Designing a minibinder against a bacterial DUF4738 domain-containing protein

Target sequence: MYKIKLLSFVFIIIVFSDCNKEKLTSEEYQNWYNKNQESLNCSKTISEFTFKVKYLPNDILSLKSKNTNGTNFKDEIQKQSEMQCYVFRIELKNKNKDPMVFNVRDQVEYQKRVEYYSFLVKNDFCLVEGNDTLPCIMSHFERYYGSAPYINLMIGFENKNNVCDKTIIFNDIVFNNGIIKLTIKKEAIESIPELIN

Starting binder sequence: DEEEKDLLDALNAALRADPNGDKSSEFFQLLKKNPDNEPVAKLLLRFLQYGRIDPSLVSEILDYVRKKGFDKEVQRQVRFIIIFYLVL

Co-folded model of the target and the binder:
Amino acid sequence: MYKIKLLSFVFIIIVFSDCNKEKLTSEEYQNWYNKNQESLNCSKTISEFTFKVKYLPNDILSLKSKNTNGTNFKDEIQKQSEMQCYVFRIELKNKNKDPMVFNVRDQVEYQKRVEYYSFLVKNDFCLVEGNDTLPCIMSHFERYYGSAPYINLMIGFENKNNVCDKTIIFNDIVFNNGIIKLTIKKEAIESIPELIN
Amino acid sequence: DEEEKDLLDALNAALRADPNGDKSSEFFQLLKKNPDNEPVAKLLLRFLQYGRIDPSLVSEILDYVRKKGFDKEVQRQVRFIIIFYLVL
């Protein structure tokens, strides 16, 4: 009698510990993301700069697409799932100052910095995941978006569907801070729920 | 190609003169008037990277890119940029 009850208790514990990802409705997922997106974030401060990276789950992109009236946008978002995407931010420790003008002496220097972040910066990123080192295949520089004093870059890499530590490696040639490594832990990636439909 | 460089230089100057994107619809309509020109893809990407896009244009741009049959890599770049405008 006692051994049978103990065996049933152990079986319940084993079954419960095999629970998988929570599946959420659109409203629940958005609420989860709003509350928990900081767990998908990593930052490092070097000299006068703070470098930040945030992982963008494809389900949040899918959710935003679902809230539009355009079926074309849904198809475009679905094709986007071939990439894994991050937001990379560069800001000064003095958050009232814009890094785009930091130590800029004239308009020619400013325009070269704009052109670098607009067209060339992806060449200075890679992603290390597991045994793979992936080049950055897409980037977009947010110009004057949100009127905030920072550099905001959306960066994309091939999506190999790996749940592992994600290390973004950036070579900061503009501000001469050298190689910046920012890691989003596997545990944070594993904690991301699934979006229902 | 010297003509392509001149077009890109003219587009860059026009975009610098319109920092708020007040003429973004006008620029896009002019861009579409080049029906069979390889530089159109480069001009479109420059417009998307430098310009300030009115969200009302996003659907029209996606339809244009799909119907025009641009190279696969150009379509991927346009999609990536437009998703940024829609989502973030």
């Amino acid at each position: 009698m006692y051994k049978i009850k103990l065996l049933s208790f152990v079986f319940i514990i084993i079954v419960f510990s095999d629970c998988n990802k929570e599946k959420l409705t659109s409203e629940e997922y958005q609420n989860w993301y709003n509350k928990n997106q900081e767990s998908l974030n990593c930052s490092k401060t070097i000299s006068e700069f703070t470098f930040k990276v945030k992982y963008l789950p494809n389900d949040i992109l899918s959710l935003k697409s679902k809230n539009t009236n355009g079926t074309n946008f849904k198809d475009e978002i679905q094709k986007q799932s071939e990439m894994q995407c991050y937001v990379f931010r560069i800001e000064l420790k003095n958050k009232n100052k814009d890094p785009m003008v930091f130590n800029v002496r004239d308009q020619v220097e400013y325009q070269k910095r704009v052109e670098y972040y607009s067209f060339l910066v992806k060449n200075d990123f890679c992603l290390v995941e597991g045994n793979d080192t992936l080049p950055c295949i897409m980037s977009h520089f947010e110009r004057y978006y949100g009127s905030a004093p920072y550099i905001n870059l959306m960066i994309g890499f091939e999506n190999k569907n790996n749940v592992c530590d994600k290390t973004i490696i950036f070579n900061d040639i503009v501000f001469n801070n050298g190689i910046i490594k920012l890691t989003i832990k596997k545990e944070a990636i594993e904690s991301i729920p699934e979006l229902i439909n | 190609d010297e003509e392509e460089k001149d077009l890109l230089d003219a587009l860059n100057a026009a975009l610098r003169a319109d920092p708020n994107g007040d003429k973004s619809s006008e620029f896009f309509q002019l861009l579409k008037k080049n029906p069979d020109n390889e530089p159109v893809a480069k001009l479109l990407l420059r417009f998307l990277q430098y310009g300030r896009i009115d969200p009302s244009l996003v659907s029209e741009i996606l339809d244009y890119v799909r119907k025009k049959g641009f190279d696969k890599e150009v379509q991927r770049q346009v999609r990536f940029i437009i998703i940024f405008y829609l989502v973030l």

All structures and binding outcomes described here are computed predictions, not laboratory measurements.

1. The first design combines R76A and F84T in binder helix 5, where R76 rests against target M138 and F84 against target H140, E142 and M154. When introduced into this binder, the pair is predicted to improve binding, and it becomes the running best. A76 only grazes M138, T84 keeps H140 and M154, and binder L86 gains target T68. The two large side chains appear dispensable, though neither mutation can be credited alone.

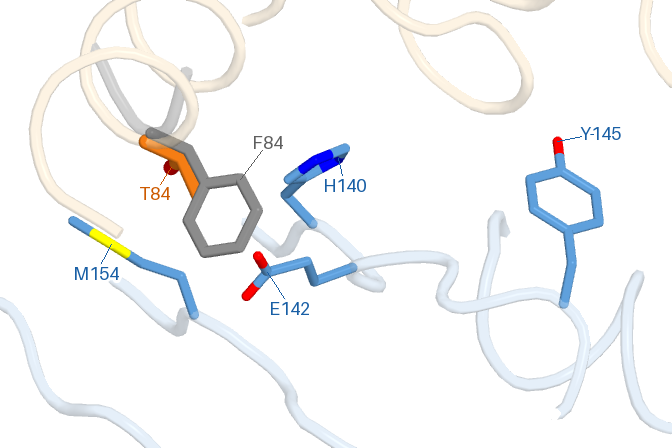
F84T beside target H140, E142 and M154, with the old side chain gray, the new one orange and target residues blue. Each close-up shows one of several predicted models, with close polar atoms joined by dashes; some don't hold up in repeat predictions, and the text doesn't count them.

2. Next come E73A, Q77R and L88M. In helix 5, E73 brushes target M138, while Q77 contacts it and hydrogen-bonds to the target S139 backbone; terminal L88 touches target V87 and M154. Under these mutations, predicted binding is about the same, so they are not kept. A73 and R77 lose M138, R77 retains the hydrogen bond, and M88 adds target E142 and N152. Gains and losses may cancel.

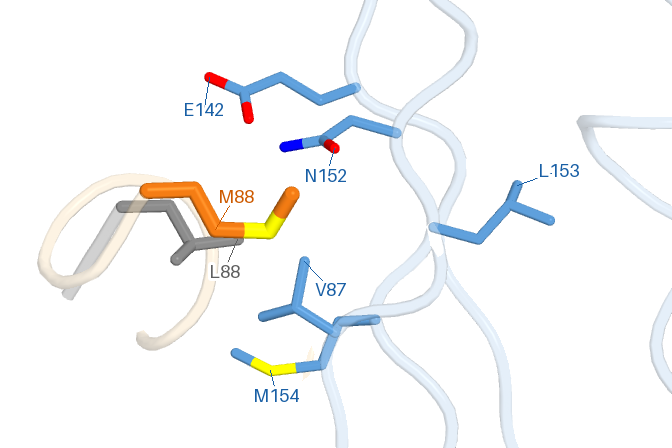
L88M among target V87, E142, N152 and M154.

3. This design carries K42R, Y50N and I81V. K42 in helix 3 has no steady partner, loop residue Y50 contacts target V114, F119, R143 and Y145, and I81 in helix 5 touches target H140. The binder bearing all three is predicted to stick better than the running best, and replaces it. R42 forms a salt bridge with target E115 and lies against F119, N50 meets Y145, and V81 keeps H140. Binder P19, L45 and Q49 gain target Y145, F119 and S118, respectively. Arginine's flat, charged tip plausibly suits an acid beside an aromatic ring.

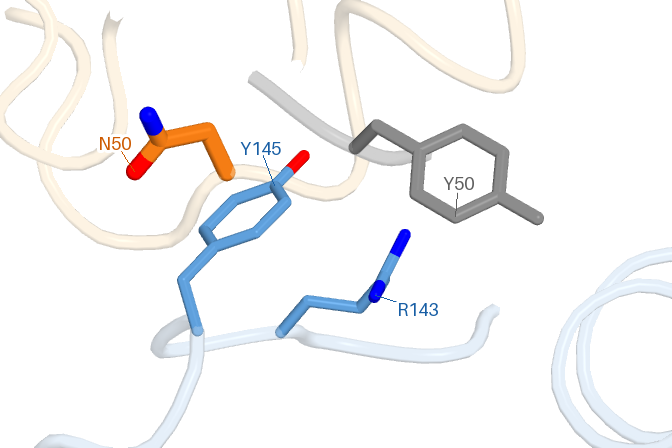
Y50N near target R143 and Y145, with the old binder laid onto the new pose.

4. R52D and R66K alter a loop arginine that hydrogen-bonds to target S147 and a helix 4 arginine that pairs with target E76. When introduced together, they greatly impair predicted binding and are dropped. No reliable bound arrangement emerges, so contacts cannot explain the result. Shortening residue 52 and reversing its charge is the more drastic change, but either could be responsible.

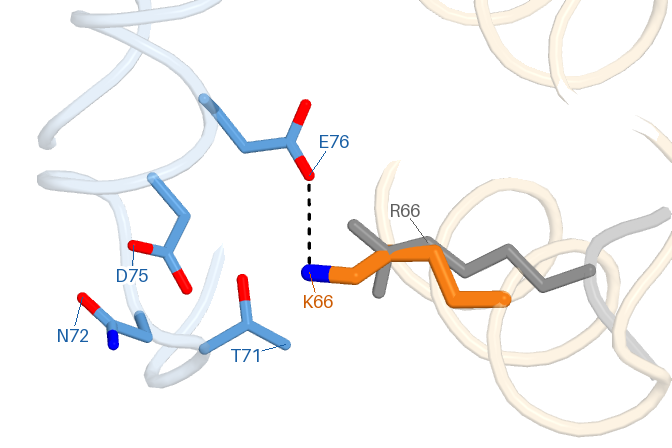
R66K near target N72, D75 and E76.

5. R42Y and V81N replace the binder's partner for target E115 and F119 and a partner for target H140. Under this pair, modelled binding is worse, and the running best stands. Y42 loses the salt bridge and scarcely reaches E115. N81 adds a hydrogen bond to H140, but binder residues 49 to 51 lose contacts with target R143 and Y145. The new bond apparently cannot repay these losses.

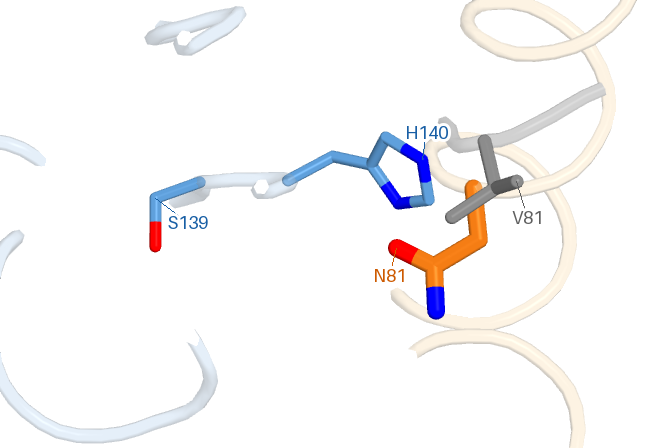
V81N beside target S139 and H140.

6. The mutations here are G51P and V87M. Loop residue G51 shares a backbone hydrogen bond with target R143, and binder V87 in helix 5 touches target L56 and L61. The resulting binder is expected to stick better than the running best, and both mutations carry forward. P51 trades the hydrogen bond for contact with target E142 and Y144, while M87 keeps both leucines and adds target M154. Proline may stiffen the loop, and methionine may fill more hydrophobic space.

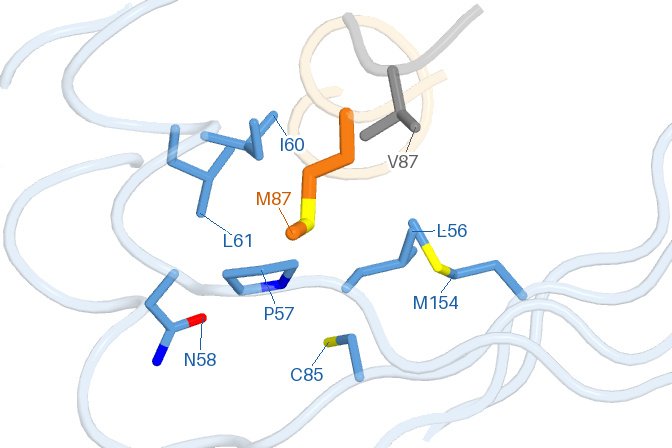
V87M among target L56, L61 and M154.

7. R46Y changes a helix 3 residue that pairs with target E115 and touches F119, while S56E changes a helix 4 residue that skims target T71. When introduced into this binder, they impair predicted binding and are set aside. Y46 contacts target S118 and F119 and hydrogen-bonds to R143; E56 finds no lasting partner. The lost salt bridge may outweigh the tyrosine's gains.

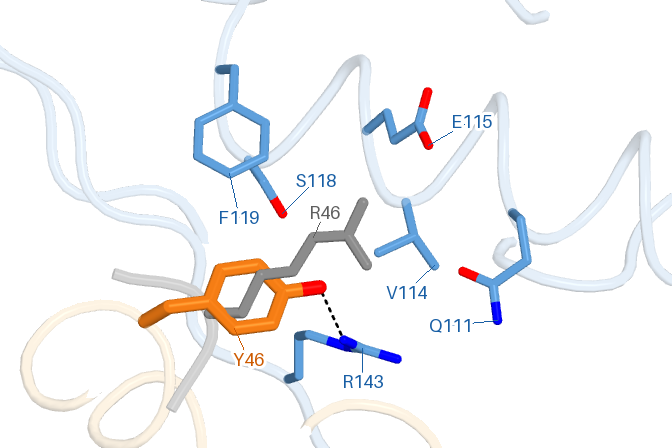
R46Y near target E115, S118, F119 and R143.

8. This design joins R42H, I82V and T84I. R42 engages target E115 and F119; in helix 5, I82 touches target F73 and T84 touches target H140 and M154. Under these mutations, computed binding is far worse, and none is kept. V82 retains F73, but H42 has no steady contact, I84 loses H140, and binder P19 and L45 lose their partners. Weaker anchoring around F119 is a plausible cause, although the helix 5 changes may contribute.

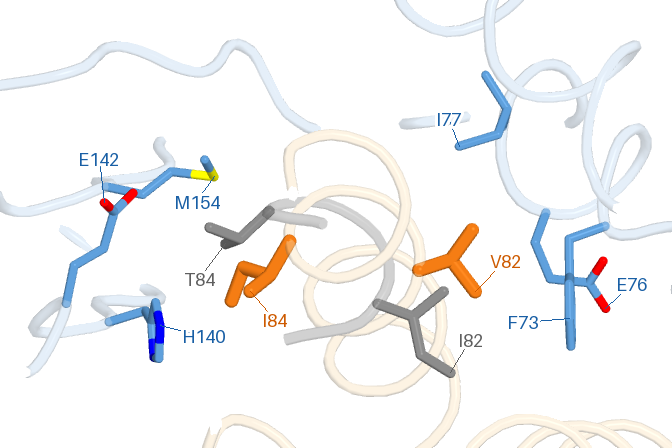
T84I and I82V with target F73, H140 and M154.

9. R42H now comes with V81G, altering side chains that meet target E115 and F119, and target H140, respectively. The binder bearing both is predicted to stick far worse than the running best, which stays. H42 lacks the salt bridge and only brushes F119, and G81 hardly meets H140. Histidine, shorter and mostly neutral, probably cannot stand in for arginine, and glycine may also loosen helix 5.

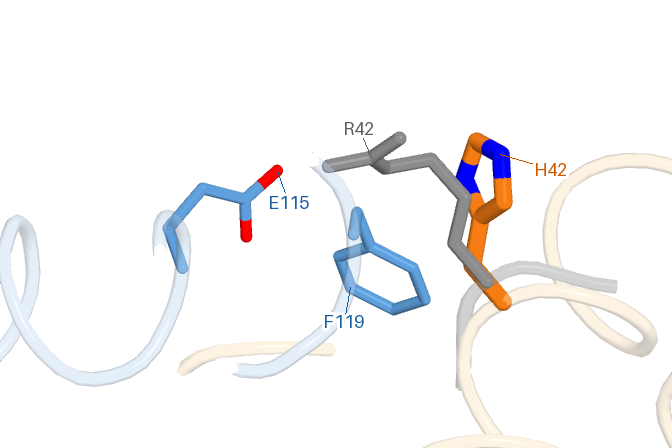
R42H beside target E115 and F119.

10. R42K and Q49M both lie in helix 3. R42 holds target E115 and F119, while Q49 hydrogen-bonds to target S118, touches F141 and R143, and pairs backbone to backbone with R143. When introduced, these mutations severely impair predicted binding and are discarded. The binder cannot be placed with confidence. Earlier designs docked with K42, so suspicion falls on methionine's lack of a hydrogen-bonding amide, though that effect is not isolated.

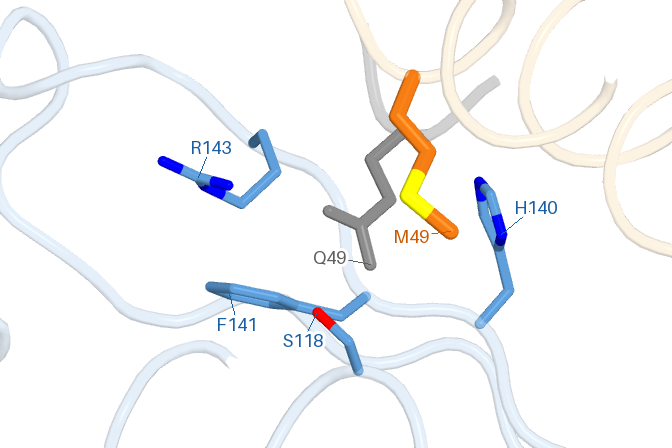
Q49M among target S118, F141 and R143.

11. Q49L, Q77M and V81I follow. Q49 hydrogen-bonds to target S118, Q77 to the target S139 backbone, and V81 rests on target H140. Under this combination, predicted binding is far worse, and the running best is unchanged. There is no trustworthy complex to inspect. Because the starting binder accommodates I81, removing both glutamine amides seems the likelier cause.

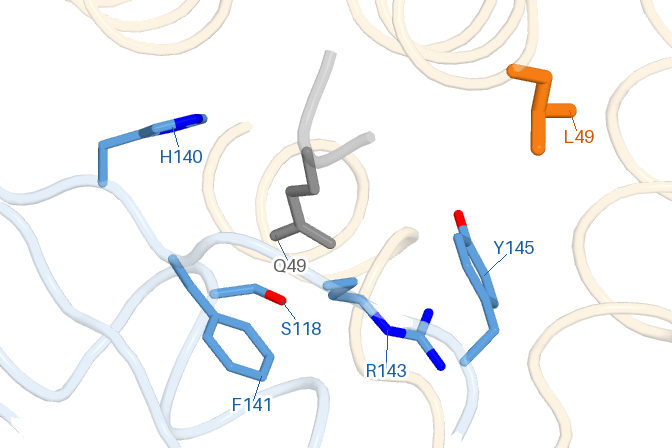
Q49L near target S118, F141 and R143, with the variant laid onto the earlier design's pose.

12. Q49T and V81H change the glutamine facing target S118, F141 and R143 and the valine facing target H140. This binder is expected to stick far worse than the running best and is not retained. T49 keeps F141 and the backbone bond but loses the S118 bond and its packing against R143. H81 hydrogen-bonds to H140, and binder R46 approaches the like-charged R143. Threonine may be too short to replace glutamine, though histidine's bulk could also matter.

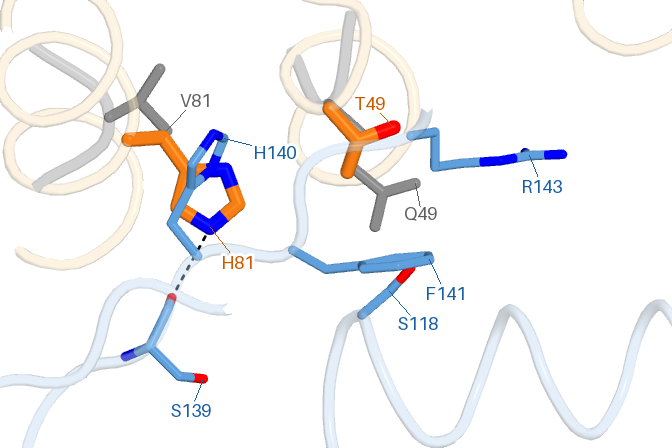
Q49T and V81H with target S118, H140, F141 and R143.

13. This design makes S56Q, R79I and F80L. S56 grazes target T71; in helix 5, R79 touches target E76, and F80 nestles among target M83, C85, M138, S139, H140, M154 and I155. When introduced together, the mutations sharply impair modelled binding and are dropped. No dependable binding geometry results. Leucine may underfill the space the aromatic ring occupies, but this is inferred only from the old contacts.

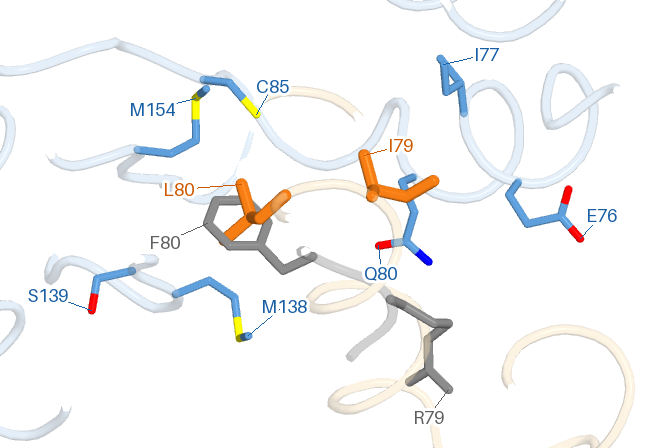
F80L and R79I with target E76, C85, M138 and M154.

14. S59F is a single mutation in helix 4, where the serine touches target F73. Under S59F, predicted binding is better, and this becomes the running best. F59 meets the same F73, probably offering it a broader nonpolar surface. The gain belongs to this mutation, and comes even though binder R46 now sits near the positive target R143.

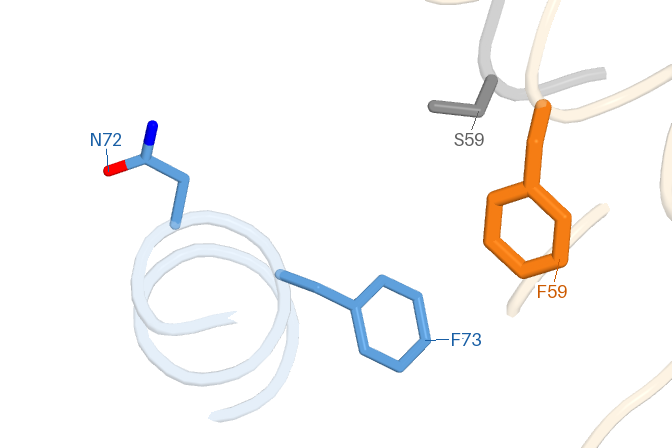
S59F beside target N72 and F73.

15. A76D and L88S alter an alanine that skims target M138 and the terminal leucine lying against target L56 and V87. The binder bearing them is predicted to stick far worse than the running best, so neither is adopted. D76 presses against M138, S88 merely brushes target E142, and the distant binder R42 and L45 lose their contacts. Placing a charge against methionine and removing a hydrophobic contact could each unsettle the interface.

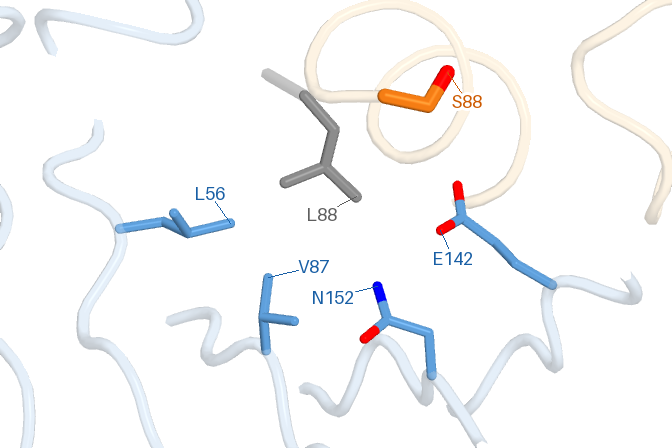
L88S with target L56, V87 and E142.

16. P55E changes a helix 4 residue with no steady target contact, and I83R a helix 5 residue that touches target L61 and Q80. When introduced into this binder, the pair greatly impairs predicted binding and is not kept. The binder's placement is too uncertain to read contacts from. A long, charged arginine may fit poorly beside L61, although losing the proline could also disturb the fold.

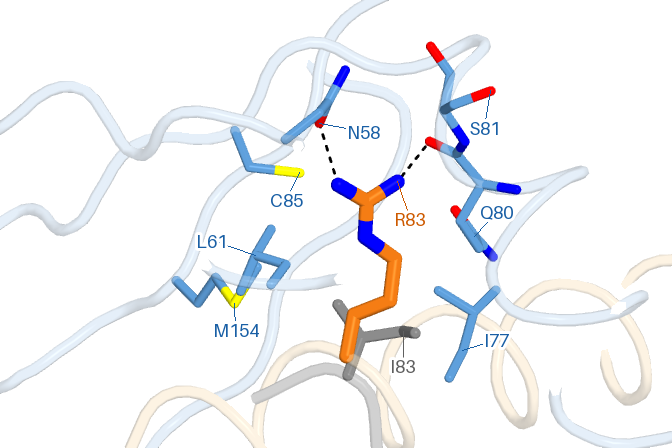
I83R among target L61, I77 and Q80.

The overall best is design 14, which carries K42R, Y50N, G51P, S59F, R76A, I81V, F84T and V87M. It is predicted to bind far better than the start, with a confidently modelled interface.

Final binder sequence: DEEEKDLLDALNAALRADPNGDKSSEFFQLLKKNPDNEPVARLLLRFLQNPRIDPSLVFEILDYVRKKGFDKEVQAQVRFVIITYLML

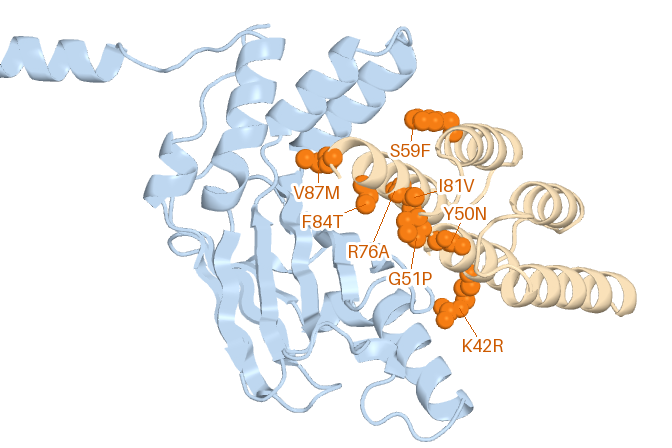
The whole final complex, with the target pale blue, the binder pale orange and side chains that differ from the start as orange spheres.

The predictions favor a largely hydrophobic face on binder helix 5 and its tail: aromatic F80 among target M83, C85, M138 and M154, aliphatic I83 against target L61, M87 reaching target L56, L61 and M154, and a nonpolar residue at 88. Compact V81 and T84 suit target H140. In helix 4, aromatic F59 against target F73 is the only gain traced to a single mutation; the other preferences are inferred from combined changes.

Among polar contacts, the predictions favor arginine at binder 42 for target E115 and F119, glutamine at 49 for target S118 and R143, and a hydrogen-bond donor at 77 for the target S139 backbone. They also favor N50 and P51 against target Y145 and Y144, and keeping binder R46, R52 and R66. They argue against replacing binder R42, Q49 or F80, placing an acid at 76 or a charge at 83, and making 88 small and polar. A new hydrogen bond at binder 46 or 81 does not improve predicted binding in designs that also give up established contacts.